# Redesigning a nanobody against a metal-sulfur cluster biosynthetic enzyme

The target was a metal-sulfur cluster biosynthetic enzyme from Spirochaetales, possibly just one domain of it: MISKTDILESLKKVIDPEIGINIVDVGLIYRVEPREDAVEVDFTLTSPGCPLADTINQEIIEVIKKDHGVKEVVTNLVWNPPWSMEFLSEDARISLGYPI

The starting nanobody, numbered sequentially along the chain: QVQLVEYGGGSVQAGGYLRLSCVASGSVSRLLMMGWYRQAPGKERELVASITFGGITDYADSVKGRFTISRDNAKNTVYLQMNSLKPEDTAVYYCAAEDISDPDDIYWGQGTQVTVSS

Predicted starting complex, target first:
């Protein structure tokens, strides 16, 4: 069975194109859940008006299928809690020039 | 290393209430799942309630409607409000958490005793 850590490593390959940082380090991933035949992912975006929701959603699905060969990837775009700069990893804050 | 510290346990009469809390400290990145498990004497540890970073909750059938889990993401704290307590709720209650840096390695607290007398 795929581990949560393995899924997160794959998700680090997905870049938020508005920020230029992978979606895990931006803090967009709220839940990863491996199942026997599937992987579930809850993710958010930095704002509700982001036009790239479908692109990021599709890249999440594609990278997990490619890296792990799972039959099904279920994604949920969620808005609670709203994304905040506090969710950035330390590395992401440094890259963007924010105080850590 | 993430450390979990529970408090709020104690003894109470049946029908009473208690509120547990658990604070995570140390090298915390971002906590994904936080939750409460319990273990009564001679029984296996069982899930009582869990809550995701996004606020999605799950409850054991035996506590639904009586217990409420909540969390404060800014304080890395999870709470369990325990109402309408019954003697069968008597157990050691353990806090659990997954950190995003290594979510497969679940962190556990040392446990807090809850005793409900009839």
């Amino acid at each position: 069975m795929i581990s949560k850590t393995d899924i997160l490593e794959s998700l680090k390959k997905v870049i938020d194109p508005e920020i230029g940082i992978n979606i895990v380090d931006v803090g967009l991933i709220y839940r990863v859940e491996p199942r026997e035949d599937a992987v579930e992912v809850d993710f958010t975006l930095t704002s509700p008006g982001c036009p790239l929701a479908d692109t990021i959603n599709q890249e999440i699905i594609e990278v997990i299928k490619k890296d792990h060969g799972v039959k099904e990837v279920v994604t949920n775009l969620v808005w609670n809690p709203p994304w905040s700069m506090e969710f950035l990893s330390e590395d992401a804050r440094i890259s963007l020039g924010y105080p850590i | 290393q993430v450390q979990l510290v529970e408090y709020g346990g104690g003894s109470v009469q049946a029908g009473g209430y208690l509120r547990l809390s658990c604070v995570a400290s140390g090298s915390v990145s971002r906590l994904l799942m936080m939750g409460w498990y319990r273990q009564a004497p001679g029984k296996e540890r069982e899930l009582v309630a869990s809550i995701t970073f996004g606020g999605i909750t799950d409850y054991a059938d035996s506590v639904k409607g009586r217990f409420t889990i909540s969390r404060d993401n800014a304080k890395n704290t999870v709470y369990l409000q325990m109402n309408s307590l019954k003697p069968e709720d008597t157990a050691v209650y353990y806090c659990a958490a997954e950190d995003i840096s290594d979510p497969d390695d679940i962190y556990w607290g040392q446990g807090t005793q809850v005793t409900v007398s009839s």

All structures and binding outcomes here were computed, and none was measured.

1. The first candidate carried G54D in the nanobody's CDR2, where glycine had grazed the target's Tyr30, Asn80 and Pro81. Predicted affinity was lower, so the starting design remained the reference. Asp54 only brushed target Asn80, and the nanobody shifted: its Arg30 lost a hydrogen bond to the target backbone, and its Phe53 left target Tyr30 and Phe87. Those losses probably outweighed the contacts gained.

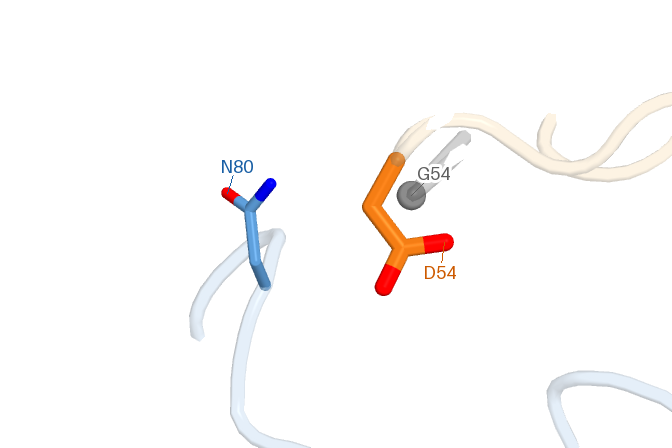
G54D near target Asn80, with the old binder laid onto the new pose, the old side chain gray, the new one orange and target residues blue. Only one of the repeated predictions is pictured each time, with dashes for its possible hydrogen bonds; the text goes by what most predictions agree on, which may be fewer bonds.

2. I56E replaced a CDR2 isoleucine that had made only faint contact with the target's Asp42. Computed binding went up sharply, and this candidate became the reference. Glu56 formed a salt bridge with target Arg31, which apparently more than paid for sitting near the negative Asp42. A charged side chain seemed to suit these charged strands better than a hydrophobic one.

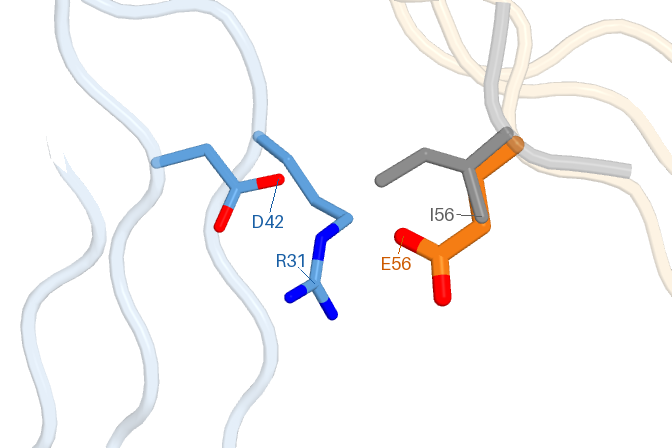
I56E beside target Arg31 and Asp42.

3. F53Y and G54N came together in CDR2. Phe53 had packed against the target's Tyr30, Pro81 and Phe87, while the Gly54 backbone hydrogen-bonded to target Asn80. Predicted affinity was far lower, with no reliable pose. A hydroxyl may have fitted poorly in that hydrophobic patch, or asparagine may have disturbed the turn.

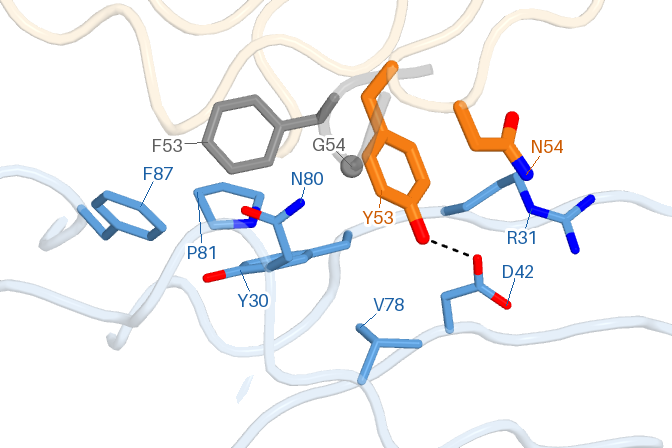
F53Y and G54N near target Tyr30, Asn80, Pro81 and Phe87.

4. In CDR1, L32I altered a leucine that lightly touched the target's Leu8, Ile29 and Tyr30. Computed binding fell steeply, and the nanobody could not be placed with confidence. Such faint contacts did not explain this, though isoleucine branches closer to the backbone and may have reshaped the loop.

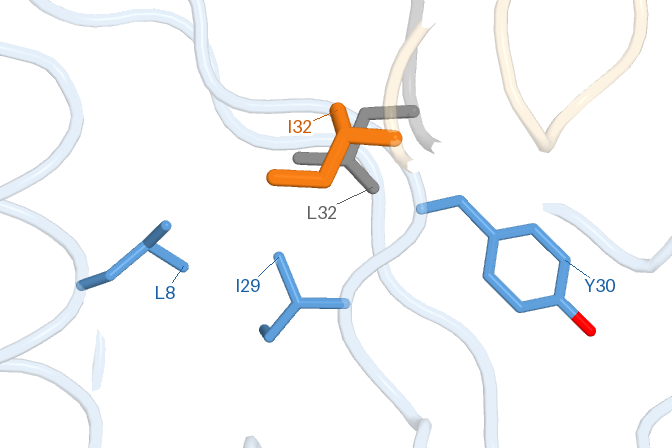
L32I near target Leu8, Ile29 and Tyr30.

5. The next candidate paired F53S with D104N. Phe53 had rested on the target's hydrophobic patch, and Asp104 in CDR3 had hydrogen-bonded to target Ser3 and Thr5 and to the backbone of Lys4 and Thr5. The pair gave much lower predicted affinity and an uncertain pose. Removing a ring and a charge plausibly weakened two separate anchors at once.

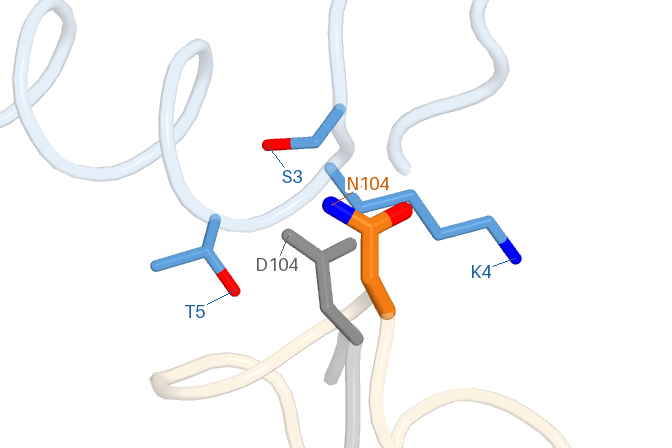
D104N laid onto the earlier pose, by target Ser3, Lys4 and Thr5.

6. F53Y returned with G54R, again altering the ring on target Tyr30, Pro81 and Phe87 and the glycine bonded to target Asn80. Computed binding went far down, leaving no trustworthy pose. Tyrosine was common to this candidate and the third, which made it a suspect, but it was never tested alone.

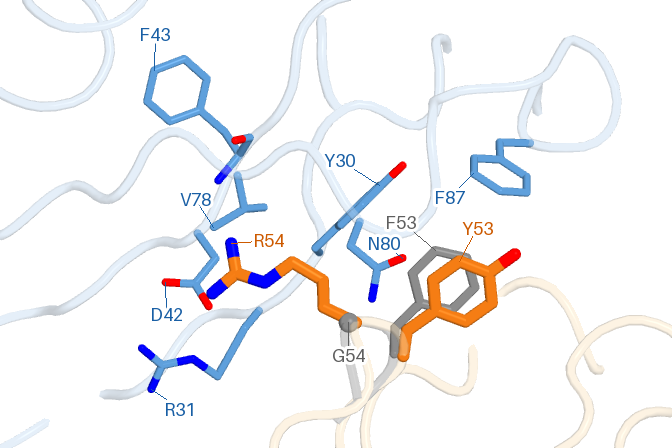
F53Y and G54R laid onto the earlier pose, near target Tyr30, Asn80 and Phe87.

7. M33E changed a CDR1 methionine with no steady target contact, while E56R reversed the charge that had paired with target Arg31. Predicted affinity was higher, and both swaps entered the reference. The nanobody's Glu33 formed a salt bridge with target Lys4, despite lying near the target's own Glu33. Arg56 bridged to target Asp42 and packed against the like-charged Arg31. Either new bridge could have contributed, and position 56 seemed able to use either charge.

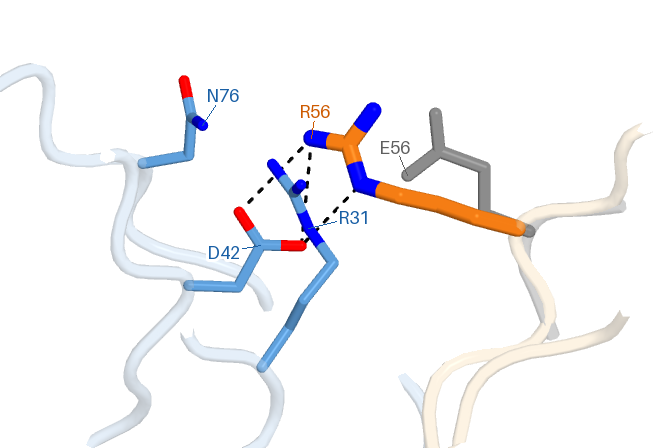
E56R among target Arg31, Asp42 and Asn76.

8. R30Q and E98R were tried together. Arg30 in CDR1 had hydrogen-bonded to the backbone of target Ile29, and Glu98 in CDR3 had packed and formed a salt bridge with target Lys4. Computed binding dropped heavily, and no dependable pose emerged. Arginine facing lysine was a likely source of repulsion, though the swap at 30 may also have mattered.

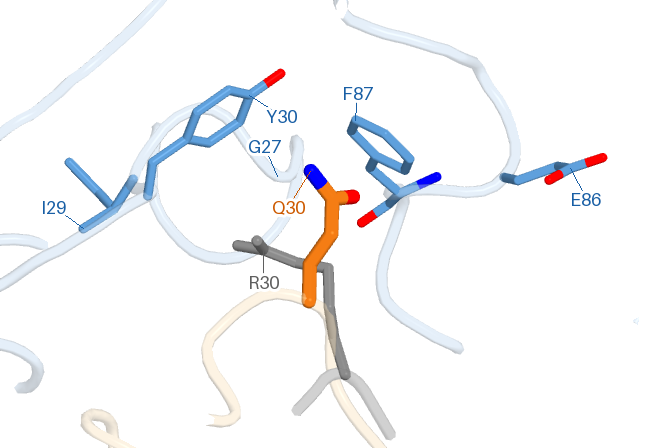
R30Q laid onto the earlier pose, near target Gly27, Ile29 and Phe87.

9. T52S and G54D both fell in CDR2, where Thr52 had packed on target Arg31 and Gly54 had skimmed target Tyr30, Asn80 and Pro81. Computed binding went up, making this the new reference. Ser52 kept the Arg31 contact, Asp54 packed against target Tyr30 and Asp42, and Arg56 gained packing on Asp42 too. G54D had lowered predicted affinity in the starting design, so context apparently mattered. Perhaps serine made room, or Arg56 offset the repulsion between the two aspartates.

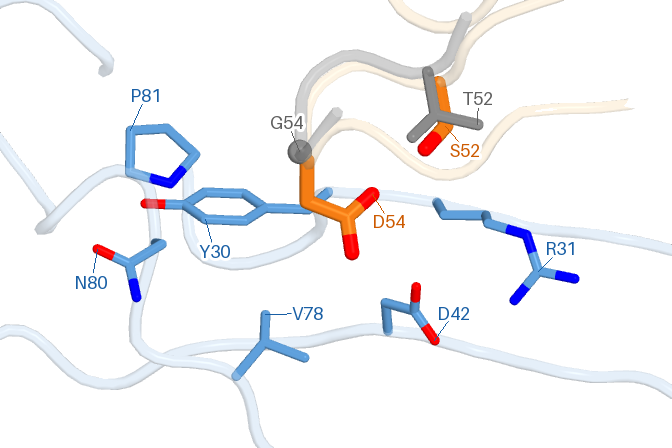
T52S and G54D near target Tyr30, Arg31 and Asp42.

10. S52F enlarged the serine lying against target Arg31, and D102L replaced a CDR3 aspartate hydrogen-bonded to target Thr5. Predicted affinity came out far lower. The nanobody took a different pose, with Phe52 on target Tyr30 and Pro81 and Leu102 lacking a steady partner. The ring may have been too bulky for the original site, and leucine could not replace the hydrogen bond.

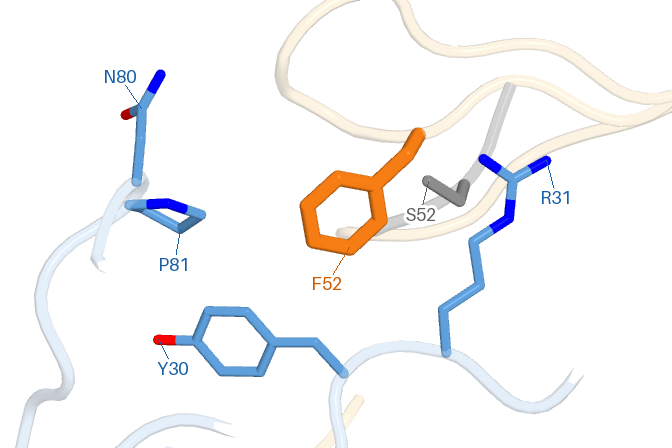
S52F near target Tyr30, Arg31 and Pro81.

11. L32V shortened the leucine that brushed target Leu8, Ile29 and Tyr30, while D102F changed the aspartate bonded to target Thr5. There was a large fall in computed binding. Val32 packed on target Tyr30 and Pro81 in a shifted pose, but Phe102 found no lasting contact. The nanobody's Arg30, Ser52 and Phe53 each lost an interaction, so the new packing probably came at the expense of the old fit.

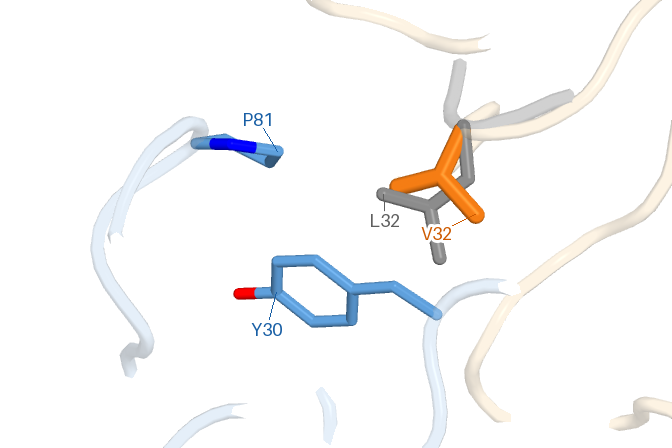
L32V by target Tyr30 and Pro81, with the old binder laid onto the new pose.

12. R30I and D54G made up the next candidate. Arg30 had bonded to the target's Ile29 backbone and packed on its Phe87, and Asp54 had rested on target Tyr30 and Asp42. Predicted affinity was lower. Ile30 kept the packing but could not donate the hydrogen bond, Gly54 made only light contacts, and Arg56 stopped packing on Asp42. Either swap could have been responsible.

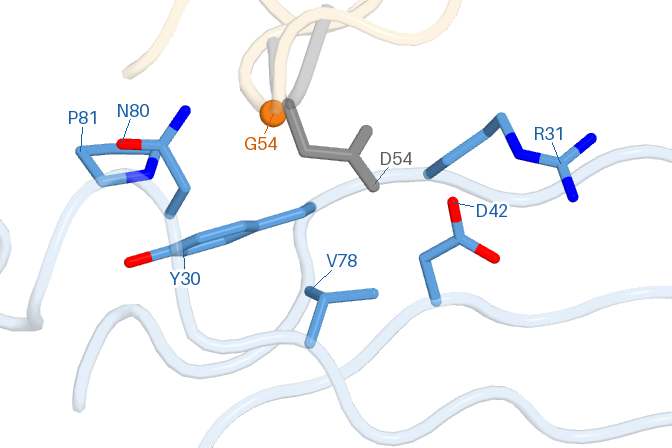
D54G near target Tyr30, Asp42, Asn80 and Pro81.

13. R56P replaced the arginine bridged to target Asp42, and D104W the aspartate bonded around target Ser3, Lys4 and Thr5. Computed binding went down a long way as the pose shifted. Pro56 and Trp104 merely packed on target Arg31 and Thr5, respectively, while the nanobody's Glu98, Asp102 and Pro103 also lost contacts. Packing seemed a poor substitute for polar bonds.

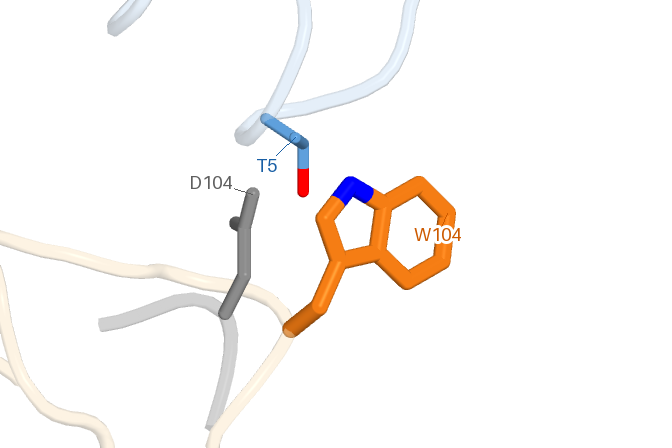
D104W by target Thr5, with the old binder laid onto the new pose.

14. I100W enlarged a CDR3 isoleucine that had packed on Val24 in a target helix. This single swap left predicted affinity much lower. Trp100 still touched Val24 and also reached target Ser89, while Arg56 lost its packing on target Asp42. The contacts did not explain so large a drop, although the bulky ring may have strained the fit.

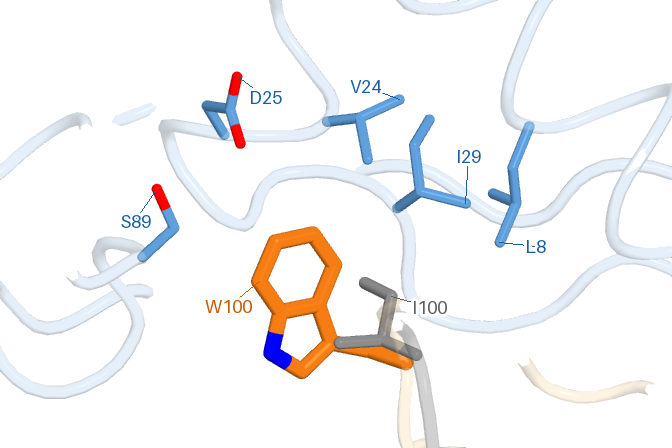
I100W near target Leu8, Val24, Ile29 and Ser89.

15. L32T was combined with R56N. Leu32 had grazed target Leu8, Ile29 and Tyr30, and Arg56 had engaged target Arg31 and Asp42. Computed binding fell markedly. Thr32 no longer reached Leu8, and Asn56 packed on Arg31 without a salt bridge. The nanobody's Arg30 and Asp102 also lost their usual hydrogen bonds, suggesting that the disturbance spread across the interface.

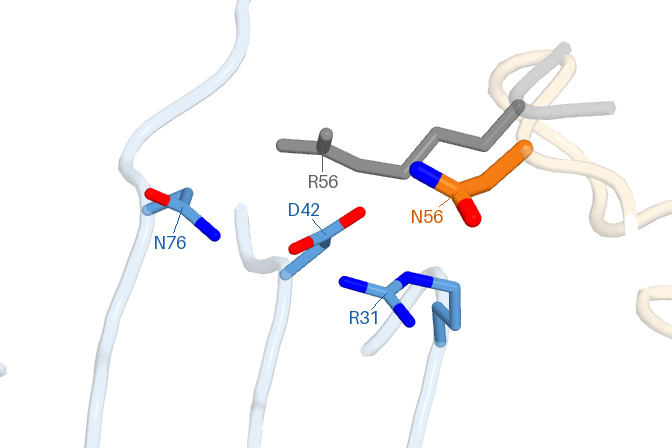
R56N among target Arg31, Asp42 and Asn76.

16. L32T appeared again, this time with D104E, changing the lightly touching leucine and lengthening the aspartate bonded at target Ser3, Lys4 and Thr5. Far lower predicted affinity followed. Glu104 kept the charge but only brushed Thr5, so side-chain length probably mattered. As in the previous candidate, though, CDR1 moved toward target Glu86 and Arg30 released the target's Ile29 backbone, which implicated Thr32 as well.

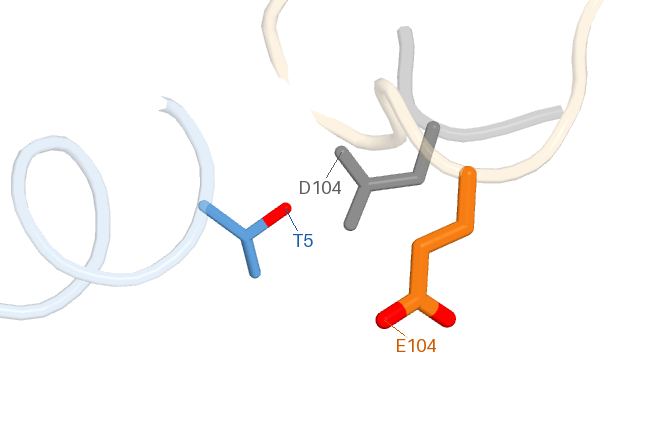
D104E by target Thr5, with the old binder laid onto the new pose.

17. D104N was tested alone, at the aspartate that bonded to both side chains and backbone around target Ser3, Lys4 and Thr5. Computed binding went down. Asn104 kept the hydrogen bonds to Ser3 and Thr5 but lost those to the backbone of Lys4 and Thr5. These two residues begin a helix, where backbone NH groups are exposed, and a charged carboxylate probably capped them better than a neutral amide.

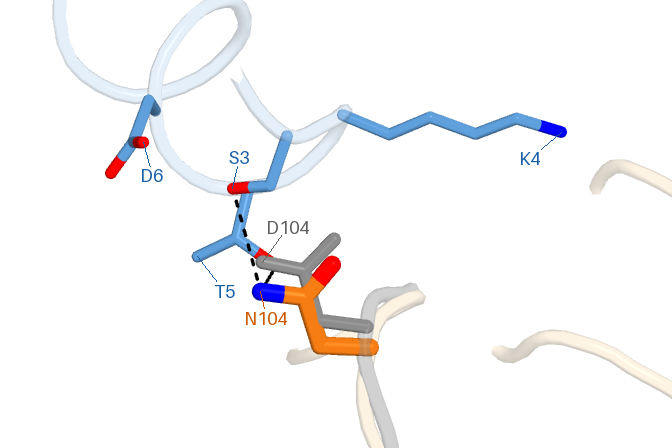
D104N by target Ser3, Lys4 and Thr5.

18. D54G and D102G removed two side chains, one packed on target Tyr30 and Asp42 and the other bonded to target Thr5. Predicted affinity was substantially lower. Both glycines made only glancing contacts, Arg56 lost its packing on Asp42, and Pro103 and Asp104 each lost an interaction with Thr5. Added flexibility may have loosened both loops.

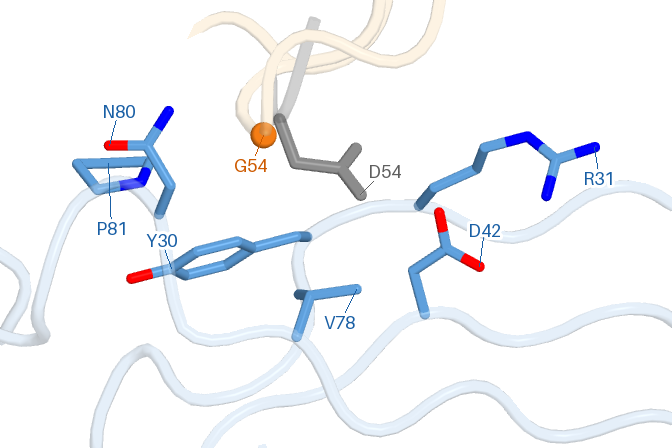
D54G near target Tyr30, Asp42, Asn80 and Pro81.

19. P103I replaced the CDR3 proline nestled against the target's Lys4, Thr5 and Leu8. Computed binding plunged, and the pose could not be established. Isoleucine is also hydrophobic, so the loss may have come from shape: proline's rigid ring probably held the neighbouring Asp102 and Asp104 in position.

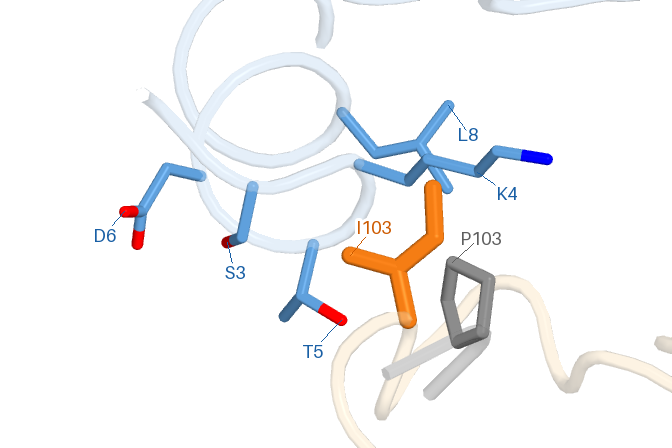
P103I laid onto the earlier pose, by target Lys4, Thr5 and Leu8.

The best design was the ninth candidate, which differed from the start by M33E, T52S, G54D and I56R. Its predicted affinity was far higher than the starting nanobody's, and its interface was modelled with confidence.

Its sequence: QVQLVEYGGGSVQAGGYLRLSCVASGSVSRLLEMGWYRQAPGKERELVASISFDGRTDYADSVKGRFTISRDNAKNTVYLQMNSLKPEDTAVYYCAAEDISDPDDIYWGQGTQVTVSS

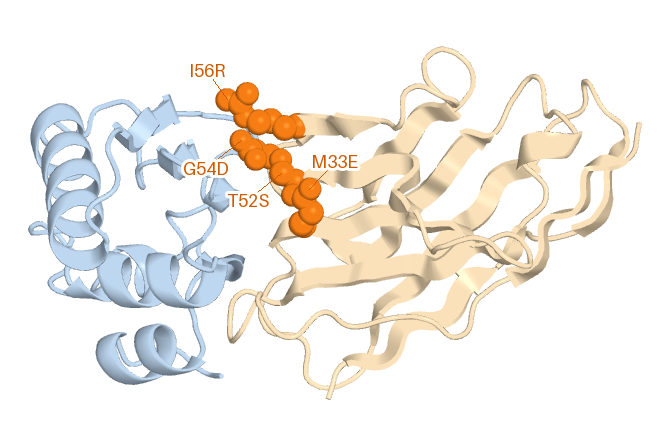
The final complex, with the target pale blue, the nanobody pale orange and side chains that differ from the start as orange spheres.

At the start of the target's helix, the predictions favored an acidic, precisely shaped CDR3: Glu98 against target Lys4, Asp102 bonded to target Thr5, Pro103 packed on the helix and Asp104 capping it. They also preferred the modestly sized Ile100 to tryptophan on target Val24.

On the target's strands, they favored a charged residue at nanobody position 56, able to pair with target Arg31 or Asp42. The best design used arginine there, alongside a small Ser52 and Asp54. It also carried Glu33 in CDR1, although that residue's bridge to target Lys4 did not persist. Elsewhere, the predictions favored keeping the nanobody's Phe53 on target Tyr30, Pro81 and Phe87, its Arg30 bonded to the target's Ile29 backbone, and leucine at position 32.

The nanobody swaps to avoid, by these predictions, were bulky rings at 52 or 100, side chains branched near the backbone at 32, a positive charge at 98, and replacements for Phe53 or the Asp102–Pro103–Asp104 stretch. Only L32I, I100W, P103I and D104N among these were tested alone, so the other warnings were less certain.